The binder covers a patch of TrmB, a tRNA (guanosine(46)-N7)-methyltransferase from Veillonellaceae, where an exposed β-strand runs beside hydrophobic helical surface. In the starting design, a 69-residue minibinder, the third strand pairs with that target strand while the first helix rests alongside.

Target sequence: MRLRRKPWIDEAIREYDSFVYLQPQEDLKGRWREVFDNPTAPLWVELGTGKGNFISRLADIHREVNFIGIEVQLGVLYYAAKKCAAAELTNVRLLRFDAAFLETLFAPGEVDRFFINFCDPWPKKRHAKRRLTYRGFLDRYARLLAADGEIHFKSDNAGLFDFTLEEFNARHWPLSEVTY

Starting binder: MKETLFEATSRLYEEIVKDPEQLESNPEATTKVEDKDGNKFILRVIVQPSEKGLELTLILRKVAEFDDN

Here is the predicted structure of the unmutated complex.
Amino acid sequence: MRLRRKPWIDEAIREYDSFVYLQPQEDLKGRWREVFDNPTAPLWVELGTGKGNFISRLADIHREVNFIGIEVQLGVLYYAAKKCAAAELTNVRLLRFDAAFLETLFAPGEVDRFFINFCDPWPKKRHAKRRLTYRGFLDRYARLLAADGEIHFKSDNAGLFDFTLEEFNARHWPLSEVTY
Amino acid sequence: MKETLFEATSRLYEEIVKDPEQLESNPEATTKVEDKDGNKFILRVIVQPSEKGLELTLILRKVAEFDDN
């Protein structure tokens, strides 16, 4: 017997169809700015937007910026959508998508900023696979980033930061100058 | 060579834990980074106190050229 997953979420999230993309199509690659009211505004993308705490707050502060939040977990994405709707954010789009395939979603140079936030502890140490998956994505972010674009990575988990710093060193990216 | 990114992060972490009240601005470290594909970045490391201890921010800004001046 196979149990059905959260059928109420599958239906409830459709209330947000105007800004939530459950199956984003390749025809928007290179054209994501066109779905927003201000298509000339910068495009900022949060990877793993979770329940939307970060993206909803940042998009409310920066109403002149276009935001895309990416989350693979439907049940989690629903709460992000609810949060963005409650804040009446018109500059946010939410995508159910696996970041492993990010280059099918965005064209080279399309994204002005990426945000990757790990502001809660990793609840399970056996998730070292996520840290390796994170390592595998850095080159993709660099290719999708616009000129003068930025990648913002934030964490209060020291082990995750050590892993991230080892990833940079493994690419033979030595420090050339340290400023205090 | 100057310190590595790990060494800079560790030193900044120790400074904050040792005497957090003396830091009026968040310590930063920057470096020039070039990846295997020739993409150039300025990496900025920021350490700041948070409610749960320390928060580390890495900002990698893509540039067309390094400013050598």

Every structure and outcome here is computed, and no binding was measured. Each mutant is built on and compared with the incumbent, the best design so far. Residues numbered above 69 belong to the target, and all others mentioned are the binder's.

## Mutant 1

Which direction does binding move with L12H?

Prediction: Nowhere; it stays about flat. Leu12, in the binder's first helix, lies against target Tyr180, whereas histidine finds no steady partner. That contact appears dispensable. The starting design remains the incumbent.

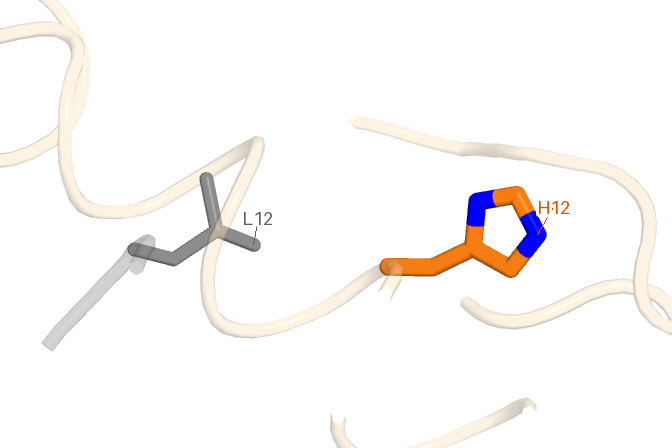
L12H, with the old binder laid onto the new pose, shows the old side chain in gray and the new in orange; target residues, blue in other close-ups, are too distant to draw. These views use one predicted model apiece and draw its polar contacts as dashes; the text goes by what most predictions agree on, which may be fewer bonds.

## Mutant 2

True or false: L58I+L60M would outperform the incumbent in binding.

Prediction: False, the two would roughly tie. Both third-strand positions keep their backbone hydrogen bonds to target Phe153 and Ile151. Ile58 loses Thr164, and the side chain at 60 trades Ile151 for Phe153 and Trp173. This greasy patch seems to accept other sizeable hydrophobic residues. Neither substitution is kept.

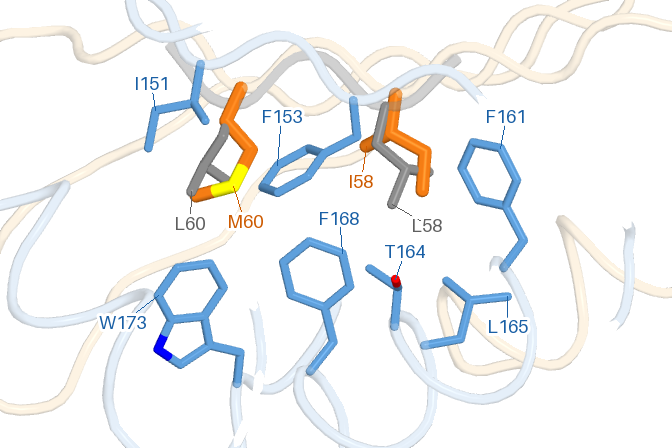
L58I+L60M among target residues including Ile151, Phe153, Phe168 and Trp173.

## Mutant 3

Does T4S+F6Y retain less affinity than the incumbent?

Prediction: No, about the same. Loop residue Thr4 has no steady contact, and serine only grazes target Leu175. In the helix, Tyr6 meets Leu165 as phenylalanine does, so the hydroxyl seems to add little. The incumbent stays.

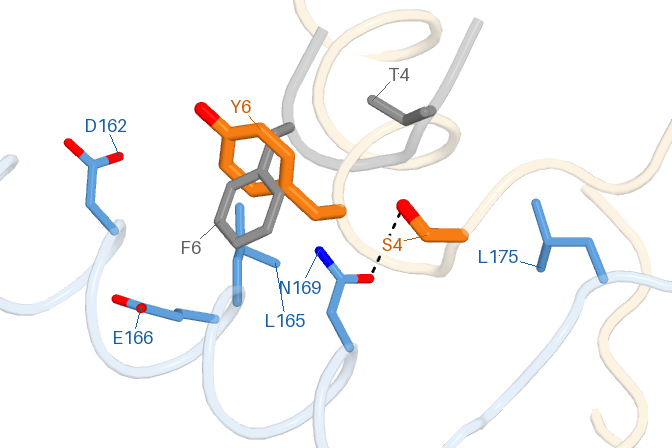
T4S+F6Y near target Leu165, Asn169 and Leu175.

## Mutant 4

Is binding gained or reduced with T4F?

Prediction: Neither; it is essentially unchanged. Unlike threonine, Phe4 reaches target Leu175, Val178 and Tyr180, but binder Leu5 loses Phe168 and Phe6 loses Leu165. Gains and losses may cancel, and Thr4 stays.

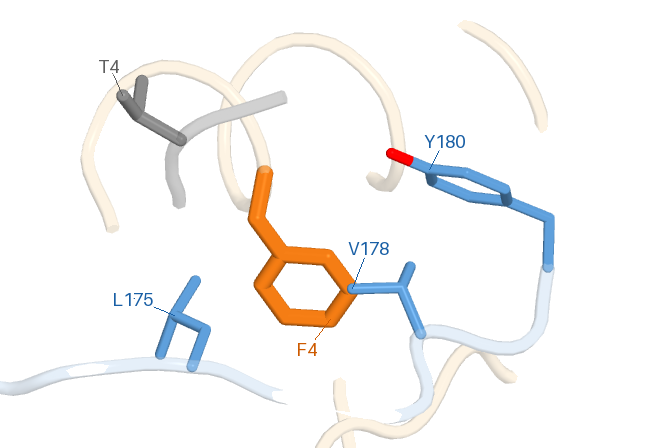
T4F with target Leu175, Val178 and Tyr180.

## Mutant 5

Which way does binding move with P49K+S50T?

Prediction: Upward. Position 49 in the second strand and position 50 in the following loop have no steady target contact before or after. The binder shifts, bringing its Phe41 against target Leu138. Local contacts do not explain the gain, and neither substitution can be credited alone. Both enter the new incumbent.

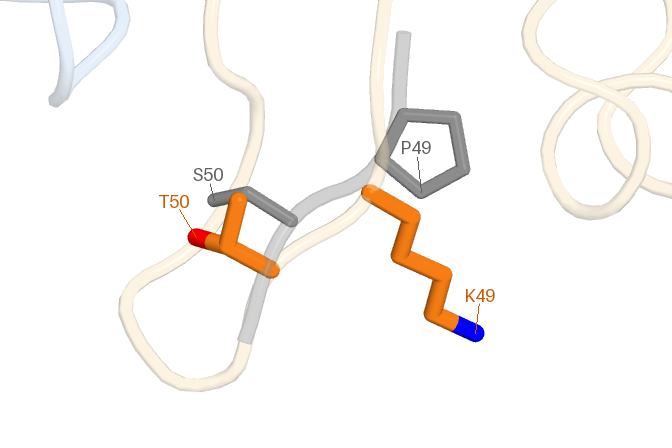
P49K+S50T, with no target residue near enough to draw.

## Mutant 6

True or false: E55T would bind better than the incumbent.

Prediction: False, they would be about level. Third-strand Glu55 touches target Lys154 and Asp156, while threonine, in a shifted pose, keeps only Asp156. The long acidic side chain appears optional, but the substitution is not adopted.

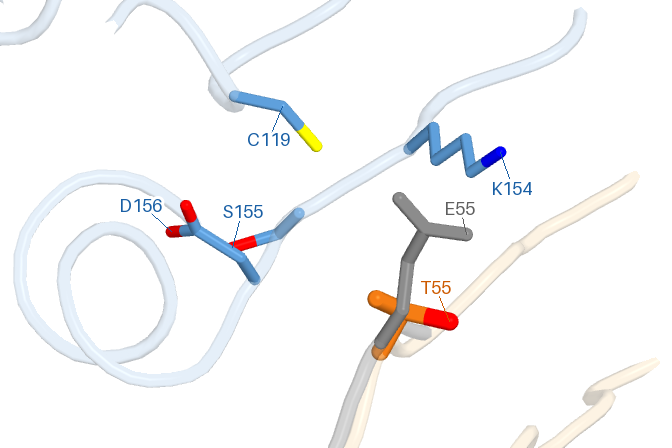
E55T with target Cys119, Lys154, Ser155 and Asp156.

## Mutant 7

Does D37G+T57S hold less affinity than the incumbent?

Prediction: No, much the same. Glycine removes a loop charge near target Asp139, the binder moves, and its Asp35 bonds to the Asp139 backbone. Third-strand position 57 only brushes Phe153 and Lys154 either way. Added flexibility might offset any relief of repulsion. Neither change is kept.

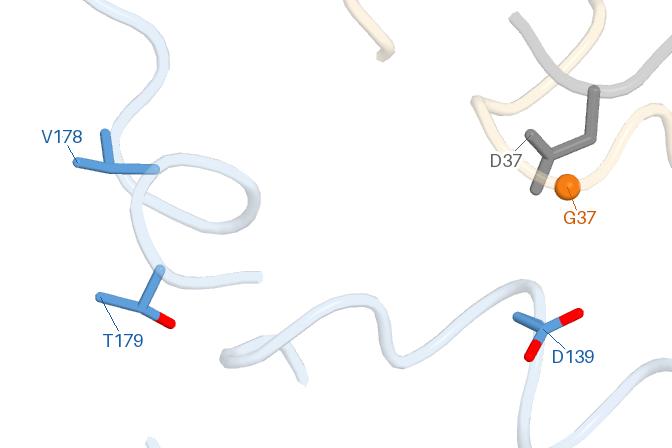
D37G with target Asp139, Val178 and Thr179.

## Mutant 8

Is binding gained or reduced with D35S?

Prediction: Gained. Asp35, in the first strand, rests on target Leu138. Serine keeps that contact and hydrogen-bonds to Asp139, plausibly because a neutral donor suits a carboxylate better than another acid does. The backbone of binder Asp37 also bonds to Asp139, Leu5 reaches Leu138, and Phe6 moves from Leu165 to Glu167. This mutant becomes the incumbent.

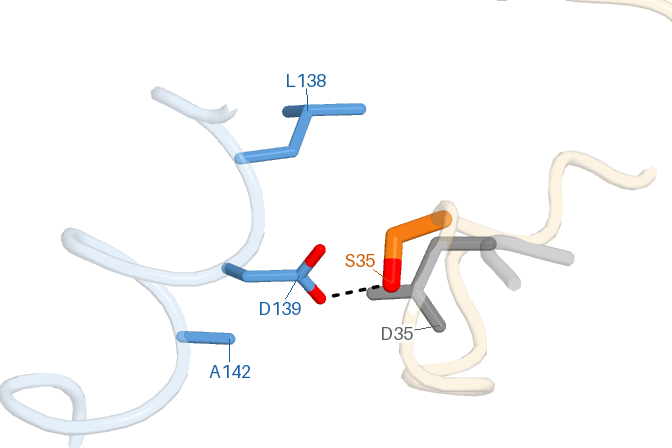
D35S with target Leu138, Asp139 and Ala142.

## Mutant 9

Which direction does binding take with F6Y?

Prediction: It stays roughly flat. Helix residue Phe6 now lies against target Thr164 and Glu167, whereas tyrosine merely skims Phe168. The contacts do not explain why this costs so little. Phe6 is retained.

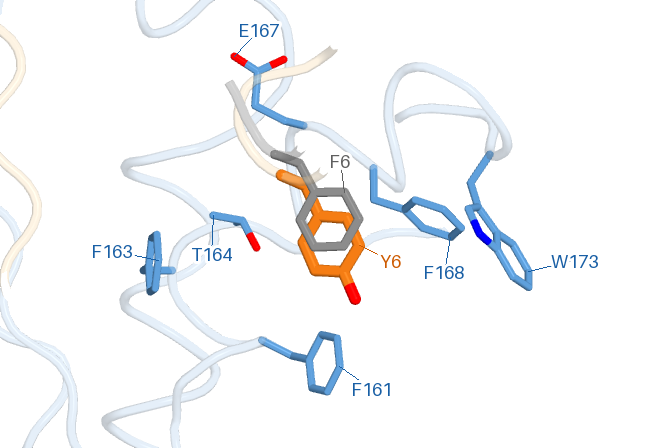
F6Y among target residues including Thr164, Glu167 and Phe168.

## Mutant 10

True or false: S10E+S35D would outperform the incumbent in binding.

Prediction: False, it would underperform. Helix position 10 goes from no steady contact to grazing target Phe161. Restoring Asp35 replaces the hydrogen bond to Asp139 with neighboring negative charges, and the binder shifts, losing Asp37's backbone bond too. Given mutant 8, Asp35 is the likelier cause. Both substitutions are dropped.

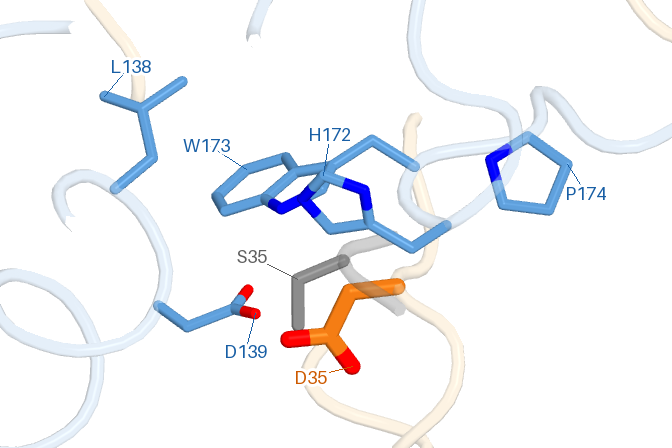
S35D near target Leu138, Asp139 and Trp173.

## Mutant 11

Does L58F+K62F retain less affinity than the incumbent?

Prediction: Yes, it retains less. Third-strand Lys62 hydrogen-bonds to the backbone of target Ala142 and Leu145; a phenyl ring touches both but cannot make those bonds. That loss may outweigh Phe58's added contact with Phe163 and a new salt bridge from binder Arg61 to Asp148. However, the pose also moves, and neither substitution is tested alone. The incumbent stands.

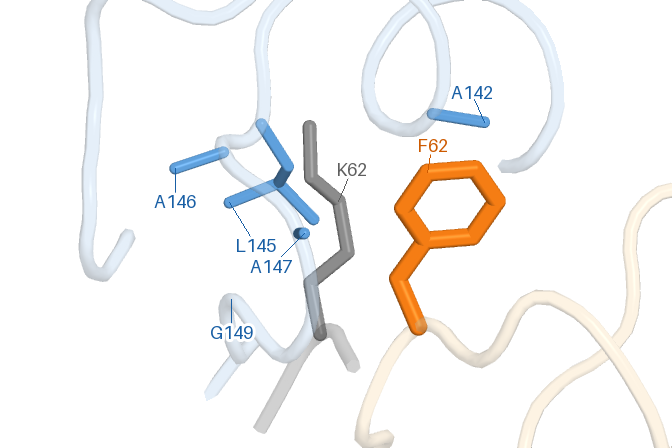
K62F near target Ala142, Leu145 and Gly149.

## Mutant 12

Is binding gained or reduced with N39K?

Prediction: Reduced. Second-strand Asn39 hydrogen-bonds to target Asp139 and sits against Ala142. Lysine loses the bond and scarcely reaches Ala142, while the binder shifts and its Leu5 leaves Phe137 and Leu138. Fit seems to matter more here than opposite charge. Asn39 stays.

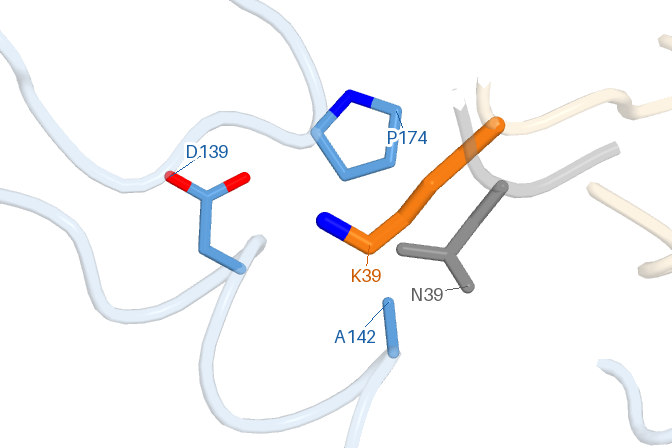
N39K with target Asp139, Ala142 and Pro174.

## Mutant 13

Which way does binding move with L56Y?

Prediction: Downward. Third-strand Leu56 pairs with target Ser155 through its backbone. Tyrosine preserves this, adds contacts with Asp156, Asn157 and Leu160, and hydrogen-bonds to Asn157. These gains do not explain the decline; perhaps the ring is awkward to accommodate. Leu56 stays.

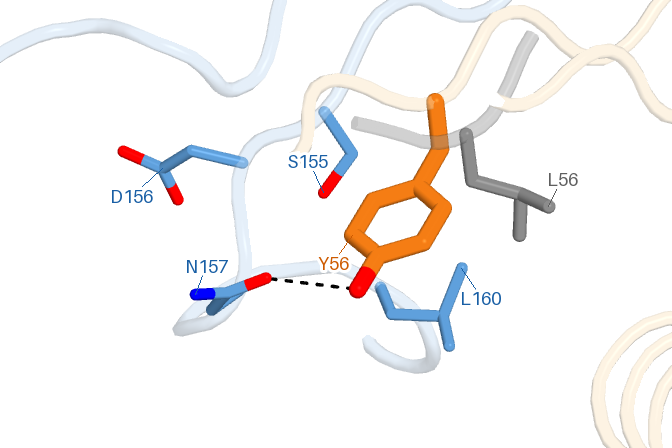
L56Y with target Ser155, Asp156, Asn157 and Leu160.

## Mutant 14

True or false: L56W+I59E would bind better than the incumbent.

Prediction: False, it would bind less well. Trp56 adds contacts with target Asp156 and Leu160 in an altered pose. Along the strand, Ile59 lies across Glu150 and His152; glutamate keeps His152 but sets a like charge beside Glu150. Bulk, repulsion or both could be responsible. Neither substitution is kept.

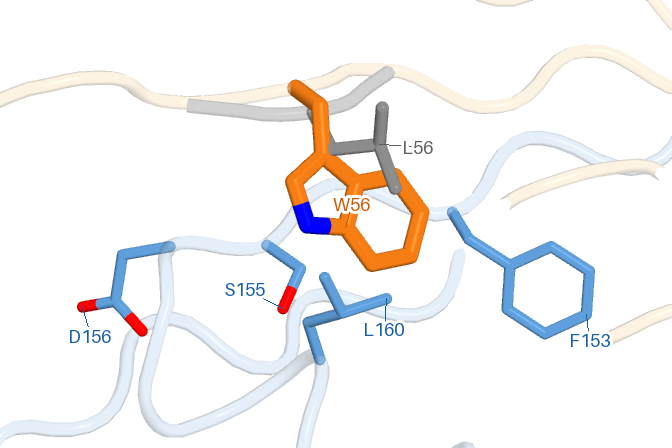
L56W with target Phe153, Ser155, Asp156 and Leu160.

## Mutant 15

Does E7Q+I59M hold less affinity than the incumbent?

Prediction: No, about the same. Helix position 7 has no steady contact in either form. Met59 loses target Glu150 but keeps His152, suggesting that another uncharged side chain can serve here. The incumbent is unchanged.

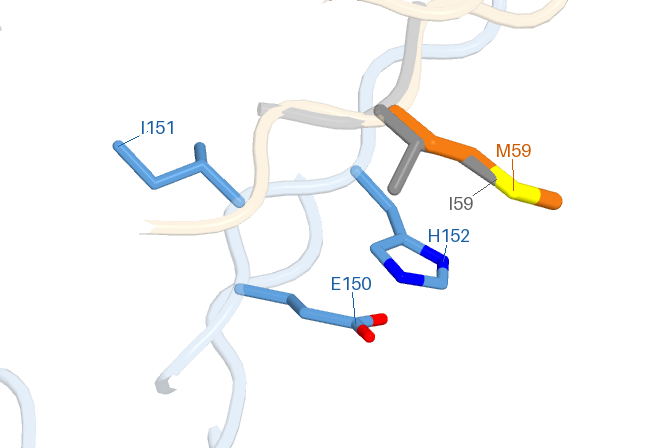
I59M with target Glu150, Ile151 and His152.

## Mutant 16

Is binding gained or reduced with K52L+L60A?

Prediction: Greatly reduced. Loop position 52 has no steady contact before or after. Ala60 keeps the backbone pairing with target Ile151 but trades leucine's contact with Phe153 for Phe168. The binder shifts, and its helix loses Phe137, Leu138 and Thr164. Lost hydrophobic bulk at 60 is the likelier cause, though it is not isolated. Both substitutions are discarded.

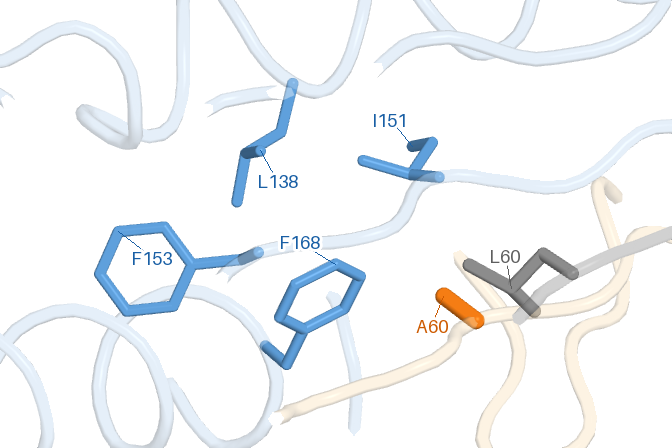
L60A with target Leu138, Ile151, Phe153 and Phe168.

## Mutant 17

Which direction does binding move with R61L?

Prediction: Nowhere much. Third-strand Arg61 leans on target Glu150, and leucine does likewise while also touching Asp148. The positive charge appears unnecessary despite these acidic neighbors. Arg61 is retained.

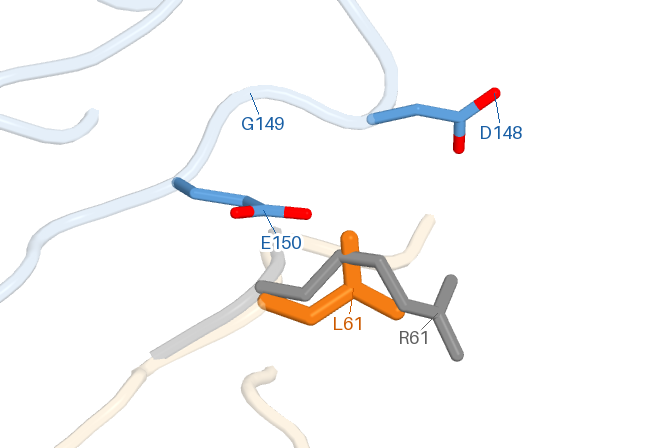
R61L with target Asp148, Gly149 and Glu150.

## What the target wants

The best design carries D35S+P49K+S50T and is predicted to bind far better than the start, with a confidently modelled interface.

Final binder: MKETLFEATSRLYEEIVKDPEQLESNPEATTKVESKDGNKFILRVIVQKTEKGLELTLILRKVAEFDDN

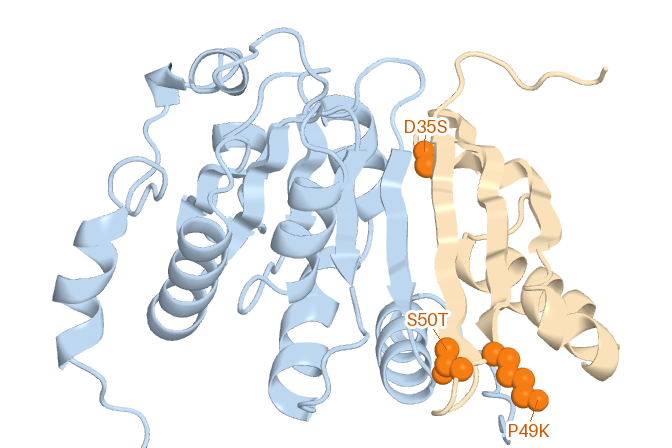
The final complex, with the target pale blue, the binder pale orange and the side chains changed by D35S+P49K+S50T as orange spheres.

The predictions favor a binder strand whose positions 56, 58, 60 and 62 pair with the backbone of target Ser155, Phe153, Ile151 and Gly149. Sizeable aliphatic side chains at 58 and 60 cover Phe153, an uncharged residue at 59 lies against His152, and Lys62 donates hydrogen bonds to the backbone of Ala142 and Leu145.

Around target Asp139, they favor compact neutral donors, Ser35 and Asn39. Binder Leu5 and Phe41 supply hydrophobic cover for Leu138, while position 6 accepts phenylalanine or tyrosine. Lys49 and Thr50 are favored as a pair without steady contacts of their own.

The predictions disfavor aspartate at 35, lysine at 39 and tyrosine at 56. Paired substitutions also caution, less conclusively, against tryptophan at 56, glutamate at 59, phenylalanine at 58 or 62, and alanine at 60. Extra contacts alone do not ensure better predicted binding.